# Mutations in an antibody Fv against UPF0102 protein KIG90_08890

## Starting design

The starting design was an antibody Fv modelled against strands, loops and a helix of UPF0102 protein KIG90_08890 from Bacteroidales. All structures and effects reported here came from computational prediction, and real binding may differ.

Target: MAQHNTLGAAGEQFAYEFLIREGFIVRERNWTMNHLEVDIIAERNGTFHFVEVKTRSQKNGYDPRRAINRQKQNNLINASRAYCRMCRRMDVNVQYDVILLYGSPDHFEMEYMPGYFRMPLRTYR

Starting design: VH: EVQLQQSGAELVKPGASVKLSCTASGFTSGYGYMHWVKQRPEQGLEWIGRIFPGNGDTKYDPKFQGKATITADTSSNSAYLQLSSLTSEDTAVYYCSRSQLETQLFYWGQGTLVTVSA VL: DIQMTQSPSSLSASLGGKVTITCKASQDIGSRLAWYQHKPGKGPRLLIHYADLGLPGIPSRFSGSGSGRDYSFSISNLEPEDIATYYCLQFYDGLTFGGGTKLEIK

A model of the two together, with the target as the first chain:
């Protein structure tokens, strides 16, 4: 089965290339630990970005502020804590981002929402 | 450091043309949009249009079709705004802005004053 | 074309107070609305993205809300540095600024 030819896989590759071009160091792709999953973990300017990538057929009629529910947000928070502990990097700022892609691999439109949700942890430093 | 440097003020006569420039530094080349925004004295901001320098794709607000032409030069990381058939209505400050994606006008230049005077 | 109606056109408020500015789009723009601060002699500064998403480094006293066609922007605990003109910007299809709101602090 050619799972890597799915629209979702193409969208993640597009997002990865975008982040590289924007000066991020991509630390992980498709990181998993137990049941925790993060599509892309990237670093720039002393901040670790935990990035959720979603691909949709079209932008029309879709409100991107509803891209991830509370459970997924909690899962990203848990994933960021686990990852930073594993890497012994409890000193970094953590930020949660969403990338949305619309269309097809040969013509994606992208929306990027850095800091998609706030949490008390990011205000410590 | 990310910066947008705009060309200097222009004093031009009605009917002439002017070409303004905006040079980006500190960006990864080829993957940003360059926008132009107009502000007449004591008026609000008006989006003119934008270009994706990588392929030259442009989009304009309908109000500026035929008035404005946006071009880019990827080798110098520059974008240009040409204004034709100048009138007093074209007297304004013109800002360039750079966005990561088509929609985020995150980085802005200092503005270039164009004065159209007989 | 998408029209943006911003109100009020000007405001006067006291230090430490709160102000609210509204923008109404001519159609549903799905939260694709930004808020900018513009001071004379400087380029505009992006404060709020996607209706309610505060940018890194932006004080939390700046906030946004809304969806569909109706959007609001608030500044609480007003400081002298907040004297500026504020603009909404729709980015659903093309880019359209609202008419602006000039804020003065008494």
């Amino acid at each position: 089965m050619a799972q890597h030819n799915t629209l979702g896989a193409a969208g993640e590759q597009f997002a990865y290339e975008f982040l590289i071009r924007e000066g991020f160091i991509v630390r992980e792709r498709n990181w998993t630990m137990n049941h925790l999953e993060v599509d892309i973990i990237a670093e720039r300017n002393g901040t670790f970005h935990f990035v959720e990538v979603k691909t949709r057929s079209q932008k029309n009629g879709y409100d991107p502020r509803r891209a991830i529910n509370r459970q997924k947000q909690n899962n990203l928070i848990n994933a960021s804590r686990a990852y930073c502990r594993m890497c012994r990097r409890m000193d970094v700022n953590v930020q949660y981002d969403v990338i949305l892609l619309y269309g097809s691999p040969d013509h994606f439109e992208m929306e990027y929402m850095p800091g998609y949700f706030r949490m008390p942890l990011r205000t410590y430093r | 450091e990310v910066q947008l440097q705009q060309s200097g003020a222009e004093l031009v006569k009605p009917g002439a043309s002017v070409k303004l420039s905006c040079t980006a530094s500190g960006f990864t080349s080829g993957y940003g949009y360059m926008h132009w925004v107009k502000q007449r004295p004591e008026q609000g901001l008006e989006w003119i249009g934008r270009i994706f320098p990588g392929n030259g794709d442009t989009k304009y607000d309908p109000k500026f079709q035929g008035k404005a032409t946006i071009t880019a030069d990827t080798s110098s990381n520059s974008a240009y705004l040409q204004l034709s058939s100048l009138t007093s209505e074209d007297t304004a400050v013109y800002y360039c802005s750079r966005s990561q994606l088509e929609t985020q006008l995150f980085y802005w230049g200092q503005g270039t004053l164009v004065t159209v005077s007989a | 074309d998408i029209q943006m109606t911003q109100s009020p056109s000007s405001l006067s408020a006291s230090l430490g107070g709160k102000v609210t500015i509204t923008c109404k789009a001519s159609q549903d723009i799905g939260s694709r609305l930004a808020w900018y601060q513009h001071k004379p002699g400087k380029g505009p500064r992006l404060l709020i993205h996607y209706a309610d998403l505060g940018l890194p480094g932006i004080p939390s006293r700046f906030s946004g809300s809304g969806s569909g066609r109706d959007y609001s922007f608030s500044i609480s605990n007003l400081e002298p540095e907040d004297i500026a003109t504020y603009y909404c910007l729709q980015f659903y299809d093309g880019l359209t600024f609202g008419g602006g709101t000039k804020l003065e602090i008494k």

Numbering is sequential along each chain. Binder residues are marked VH or VL; unmarked residues are the target's.

VL R32 formed a salt bridge with E111 and hydrogen bonds to Y102 and the Y62 backbone. VL Y50 hydrogen-bonded to E111 and lay against P64 and M113, while VL D52 paired with R65. VH Y31, VH Q100 and VH L101 met the helix at R21, E22 and F18, respectively.

## VL S31M, R32N, G54N and Y92I

This mutant was predicted to bind far worse than the starting design, which remained the parent. It could not be placed reliably. Removing the VL R32 charge opposite E111 may have contributed, but the side chains bonding to D63 and N60 changed too.

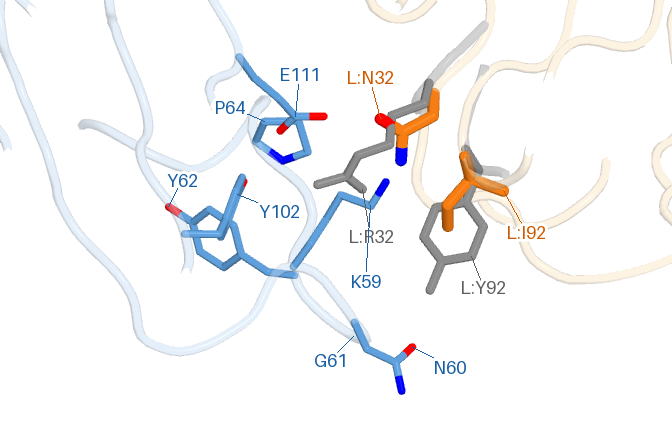
VL R32N and Y92I are overlaid on the parent's pose near K59, N60 and E111, with old side chains gray, new ones orange and target residues blue. Each close-up shows one of several predicted models, with close polar atoms joined by dashes; some don't hold up in repeat predictions, and the text doesn't count them.

## VH T28A with VL R32D, Y50F and G54L

These mutations were predicted to weaken binding greatly, and no dependable pose emerged. In the parent's arrangement, E111 would have faced a like charge and lost its partner hydroxyl, a plausible but unisolated cause.

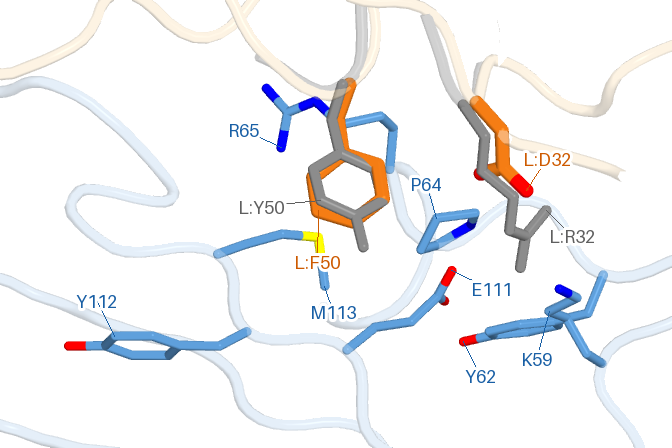
VL R32D and Y50F are overlaid on the parent's pose near Y62, P64 and E111.

## VL D52L

VL D52L was predicted to bind more weakly. Leucine rested against R65 but could not form the salt bridge. New hydrogen bonds to R65 from VL S31 and the VL G66 backbone apparently did not compensate.

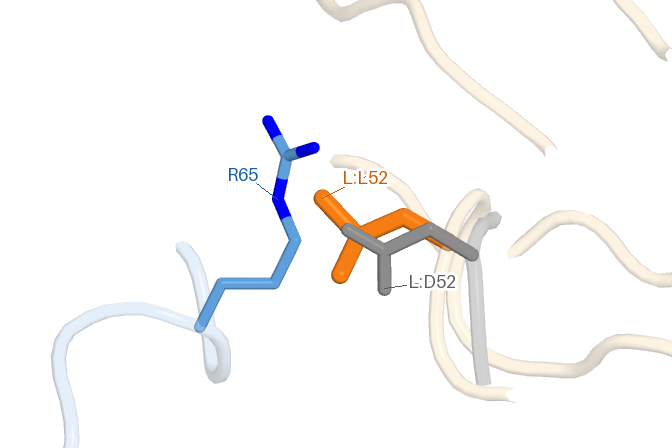
VL D52L is shown beside R65.

## VL G30F

VL G30F was predicted to bind far better and became the parent. Glycine had only grazed the target loop, whereas phenylalanine lay against G61, Y62 and D63. VL Y92 also gained a hydrogen bond to the G61 backbone. The ring probably filled unused space along this loop.

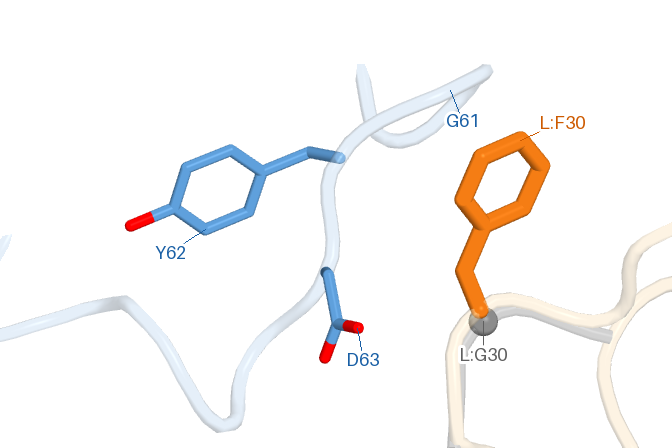
VL G30F is shown with G61, Y62 and D63.

## VH Q100F with VL S31A

This pair was predicted to bind worse. VH F100 touched F18 and E22 but lost glutamine's hydrogen bond to E22, while VL A31 stayed against R65 without serine's bond to D63. New contacts with Q95 and R118 apparently fell short, although neither mutation could be blamed alone.

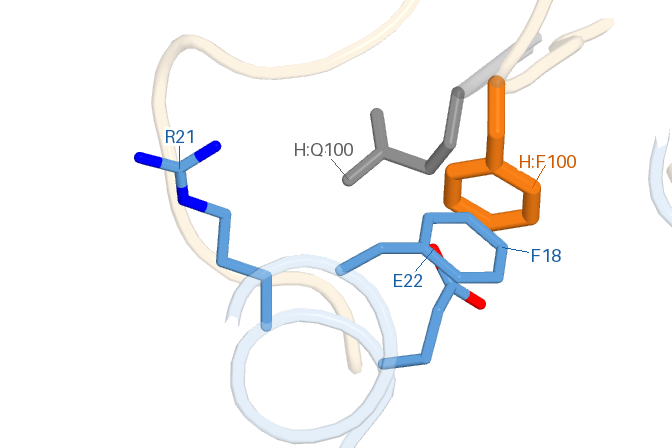
VH Q100F is shown with F18, R21 and E22.

## VH T28A with VL G54L

Together these were predicted to weaken binding. VH A28 gave up threonine's hydrogen bond to the R21 backbone, and VL L54 scarcely reached R118. Contacts from VL F30 to Y62 and VL Y92 to G61 also disappeared, so the cost may have been partly indirect.

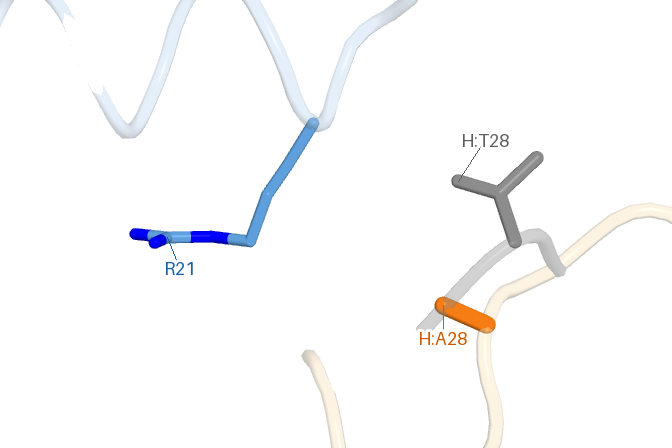
VH T28A is shown beside R21.

## VL S31E, Y50Q, F91N and Y92R

This mutant was predicted to bind far more weakly, and its placement was uncertain. Possible causes included a glutamate near acidic D63 and loss of the VL Y50 ring, which had covered P64, R65, E111 and M113.

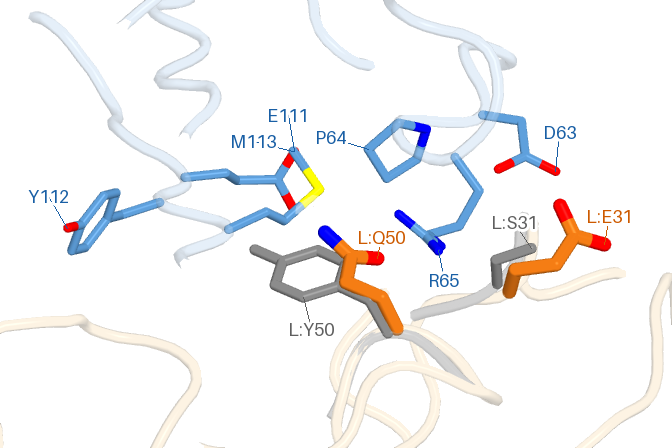
VL Y50Q and S31E are overlaid on the parent's pose near D63, P64 and E111.

## VH S29Y and L101G with VL F30Y and Y50L

The combination was predicted to bind much worse. It removed the VH leucine lying against F18, M110 and Y112, along with the VL Y50 hydroxyl bonded to E111. Without a trustworthy pose, the cause remained unresolved.

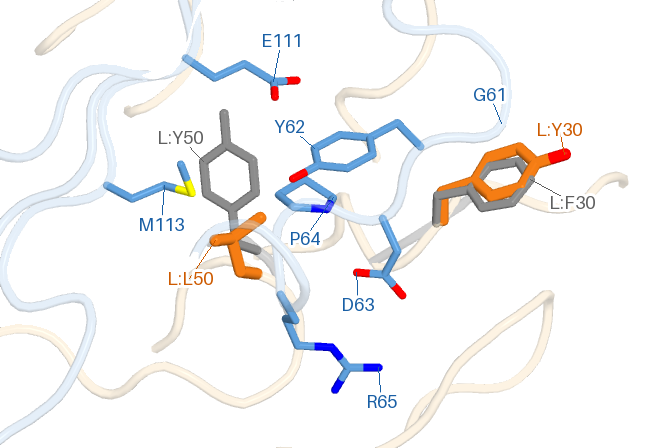
VL Y50L and F30Y are shown with G61, Y62, P64 and E111.

## VH E102R with VL F30W, Y50M and D52N

These mutations were predicted to weaken binding sharply. VH R102 turned a like-charge approach to E109 into a salt bridge, but the pose shifted. VL W30 lost contact with D63, VL M50 lacked the hydrogen bond to E111, and VL N52 lacked the salt bridge to R65. The losses seemingly outweighed the gains.

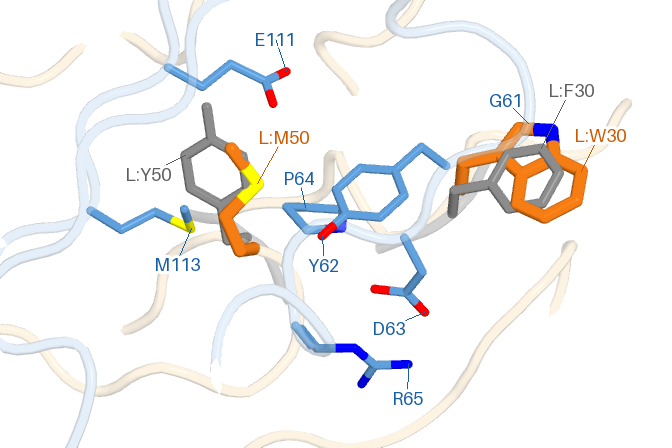
VL Y50M and F30W are shown with Y62, D63, E111 and M113.

## VH T28A and L101G with VL L53I and L55F

This mutant was predicted to bind more tightly and became the parent. VL F55 reached P114, where leucine had made no lasting contact, while VL I53 kept Y116 but left M113. Both VH mutations shed contacts, yet VH Q100 now met F18 and Y112, and VH R98 paired with E22. Aromatic rings sit well against proline, and glycine may have let CDR-H3 resettle, but neither contribution was isolated.

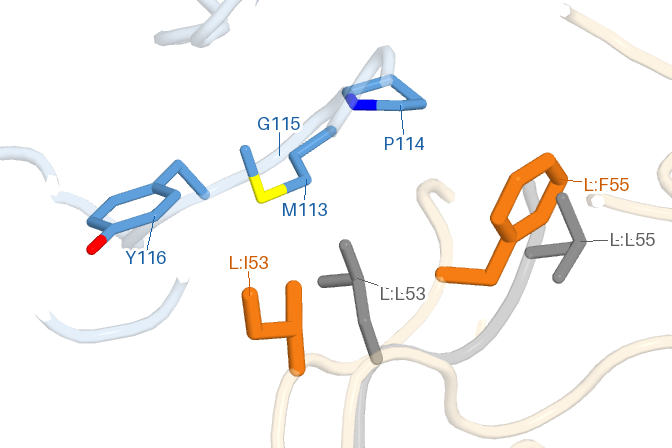
VL L53I and L55F are shown with M113, P114 and Y116.

## VL R32K

VL R32K was predicted to bind far worse. Lysine retained the E111 salt bridge and P64 contact but lost the hydrogen bonds to Y102 and the Y62 backbone, as well as packing against K59. Charge alone therefore seemed insufficient: arginine's branched guanidinium group can engage several partners at once.

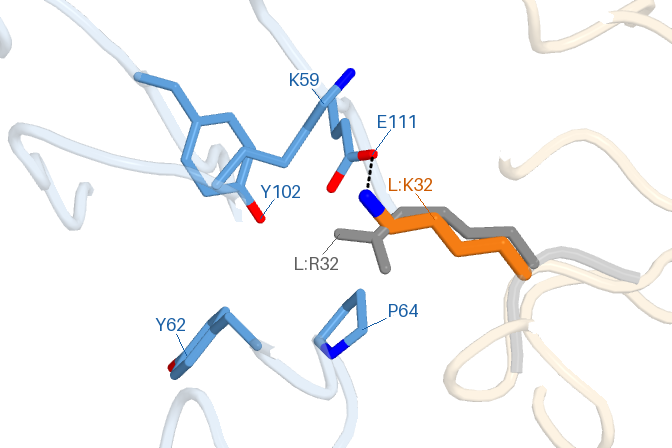
VL R32K is shown with Y62, Y102 and E111.

## VL F30Y and R32I

This pair was predicted to bind much more weakly. VL Y30 touched G61 as phenylalanine had, whereas VL I32 kept only P64 from arginine's network. The missing polar bonds were the likelier cause, consistent with the lysine mutant.

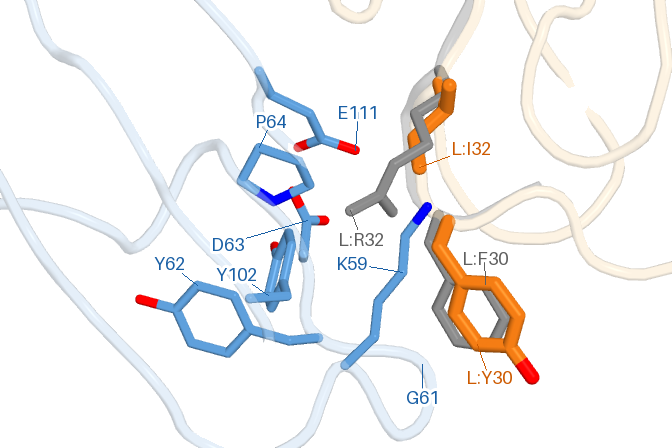
VL R32I and F30Y are shown with G61, P64, Y102 and E111.

## VH Q104I

VH Q104I was predicted to leave binding about unchanged and was not retained. A hydrogen bond to the Y112 backbone vanished, as did the VH Q100 contact with Y112, suggesting that they contributed little overall.

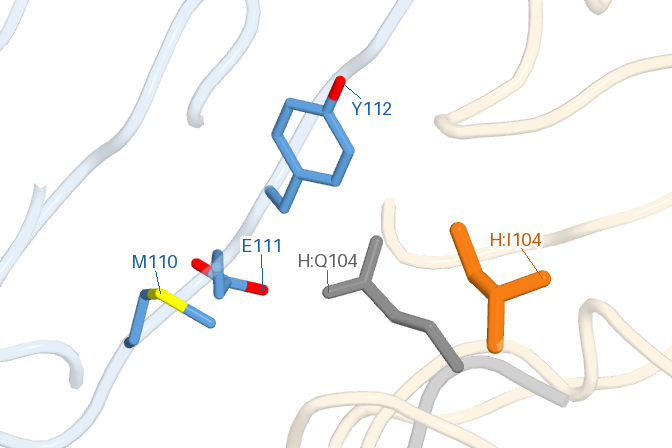
VH Q104I is shown with M110, E111 and Y112.

## VL S31N, H49Y, Y50F and D52T

This set was predicted to weaken binding. VL N31 and VL Y49 reproduced their predecessors' contacts. VL F50 and VL T52 preserved packing but lost the E111 hydrogen bond and R65 salt bridge, respectively, and the VL Y92 bond to G61 also lapsed. These polar losses probably explained the decline.

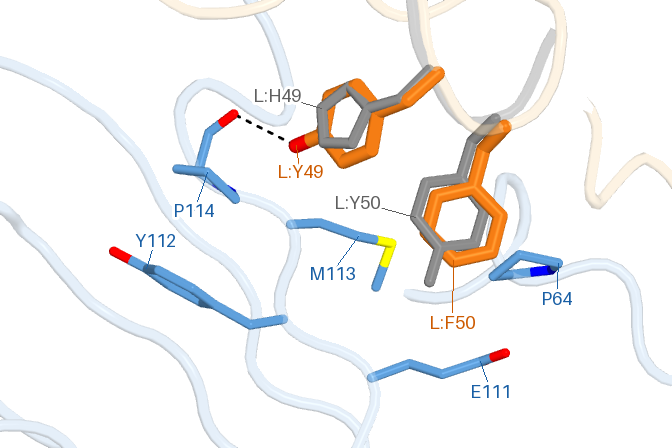
VL Y50F and H49Y are shown with E111, M113 and P114.

## VL G54L

Alone, VL G54L was predicted to bind about as well as the parent and was not adopted. Leucine settled against R118, which also gained a hydrogen bond from the VL F55 backbone, with no evident benefit.

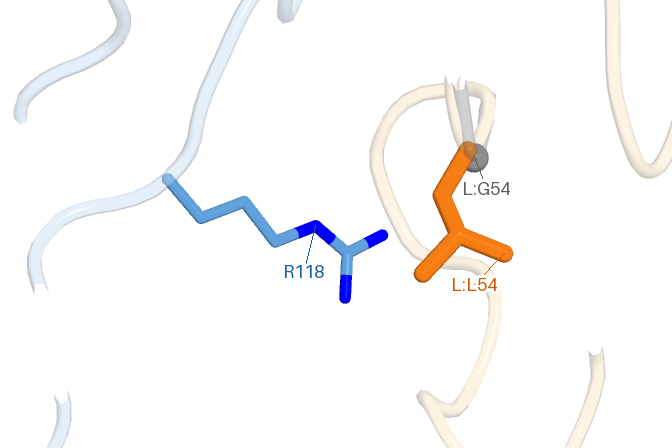
VL G54L is shown beside R118.

## VH E102L with VL S31A

This pair was predicted to strengthen binding and was carried forward. Neither residue at VH 102 held a stable target contact. VL A31 stayed against R65 but lost hydrogen bonds to it and D63. VH T103 gained contact with E111, while VH bonds to E22 and Y112 disappeared. The contacts did not readily explain the gain, although removing negative charge near an acidic strand may have helped.

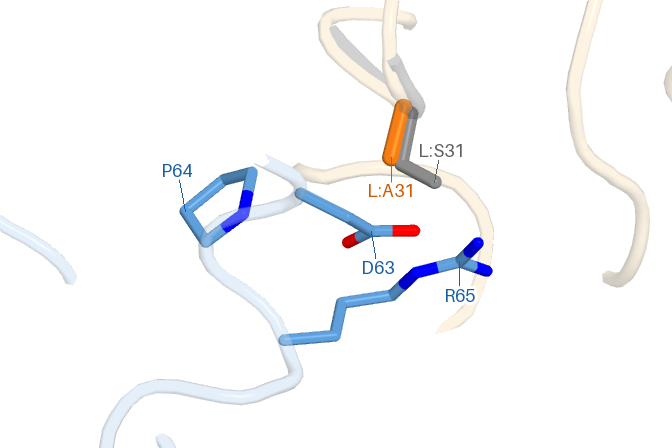
VL S31A is shown with D63, P64 and R65.

## VH Q100H and F106Q with VL D52E and F55L

This mutant was predicted to bind worse and was set aside. VH H100 added contact with Y112, and VL E52 kept the R65 salt bridge. However, VH Q106 left Y112 and P114, and VL L55 also left P114, pointing to lost aromatic packing as a likely cause.

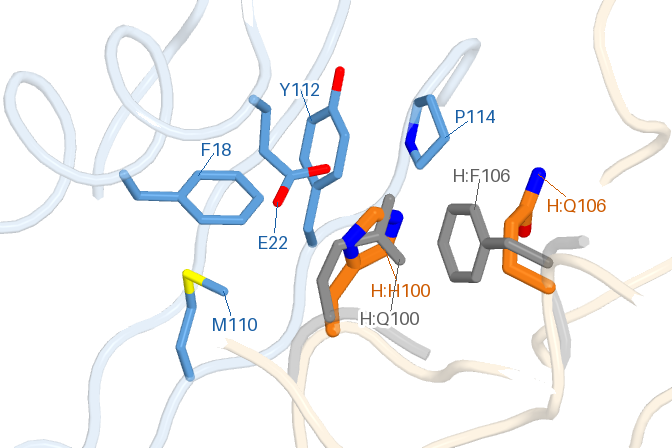
VH Q100H and F106Q are shown with F18, Y112 and P114.

## Final design

The best design combined VH T28A, L101G and E102L with VL G30F, S31A, L53I and L55F. It was predicted to bind far better than the start, through a confidently modelled interface.

Final design: VH: EVQLQQSGAELVKPGASVKLSCTASGFASGYGYMHWVKQRPEQGLEWIGRIFPGNGDTKYDPKFQGKATITADTSSNSAYLQLSSLTSEDTAVYYCSRSQGLTQLFYWGQGTLVTVSA VL: DIQMTQSPSSLSASLGGKVTITCKASQDIFARLAWYQHKPGKGPRLLIHYADIGFPGIPSRFSGSGSGRDYSFSISNLEPEDIATYYCLQFYDGLTFGGGTKLEIK

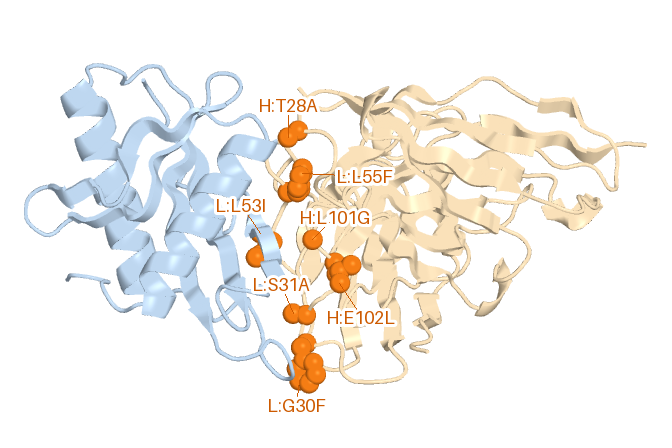
The final complex is shown with the target pale blue, the binder pale orange and mutated side chains as orange spheres.

## What the target wants from a binder

The predictions favored arginine at VL 32, linking E111, Y102 and the Y62 backbone; phenylalanine at VL 30 against the G61 loop; and an acidic residue at VL 52 opposite R65. Single mutants supported each choice.

Combined mutants suggested, less firmly, tyrosine at VL 50 for its bond to E111 and aromatic rings at VL 55 and VH 106 around P114. At the helix, the favored design set VH R98 against E22 and VH Q100 against F18.

The predictions argued against replacing VL R32, even with lysine, trading polar bonds at VL 50 or VL 52 for packing alone, and stripping the rings from around P114.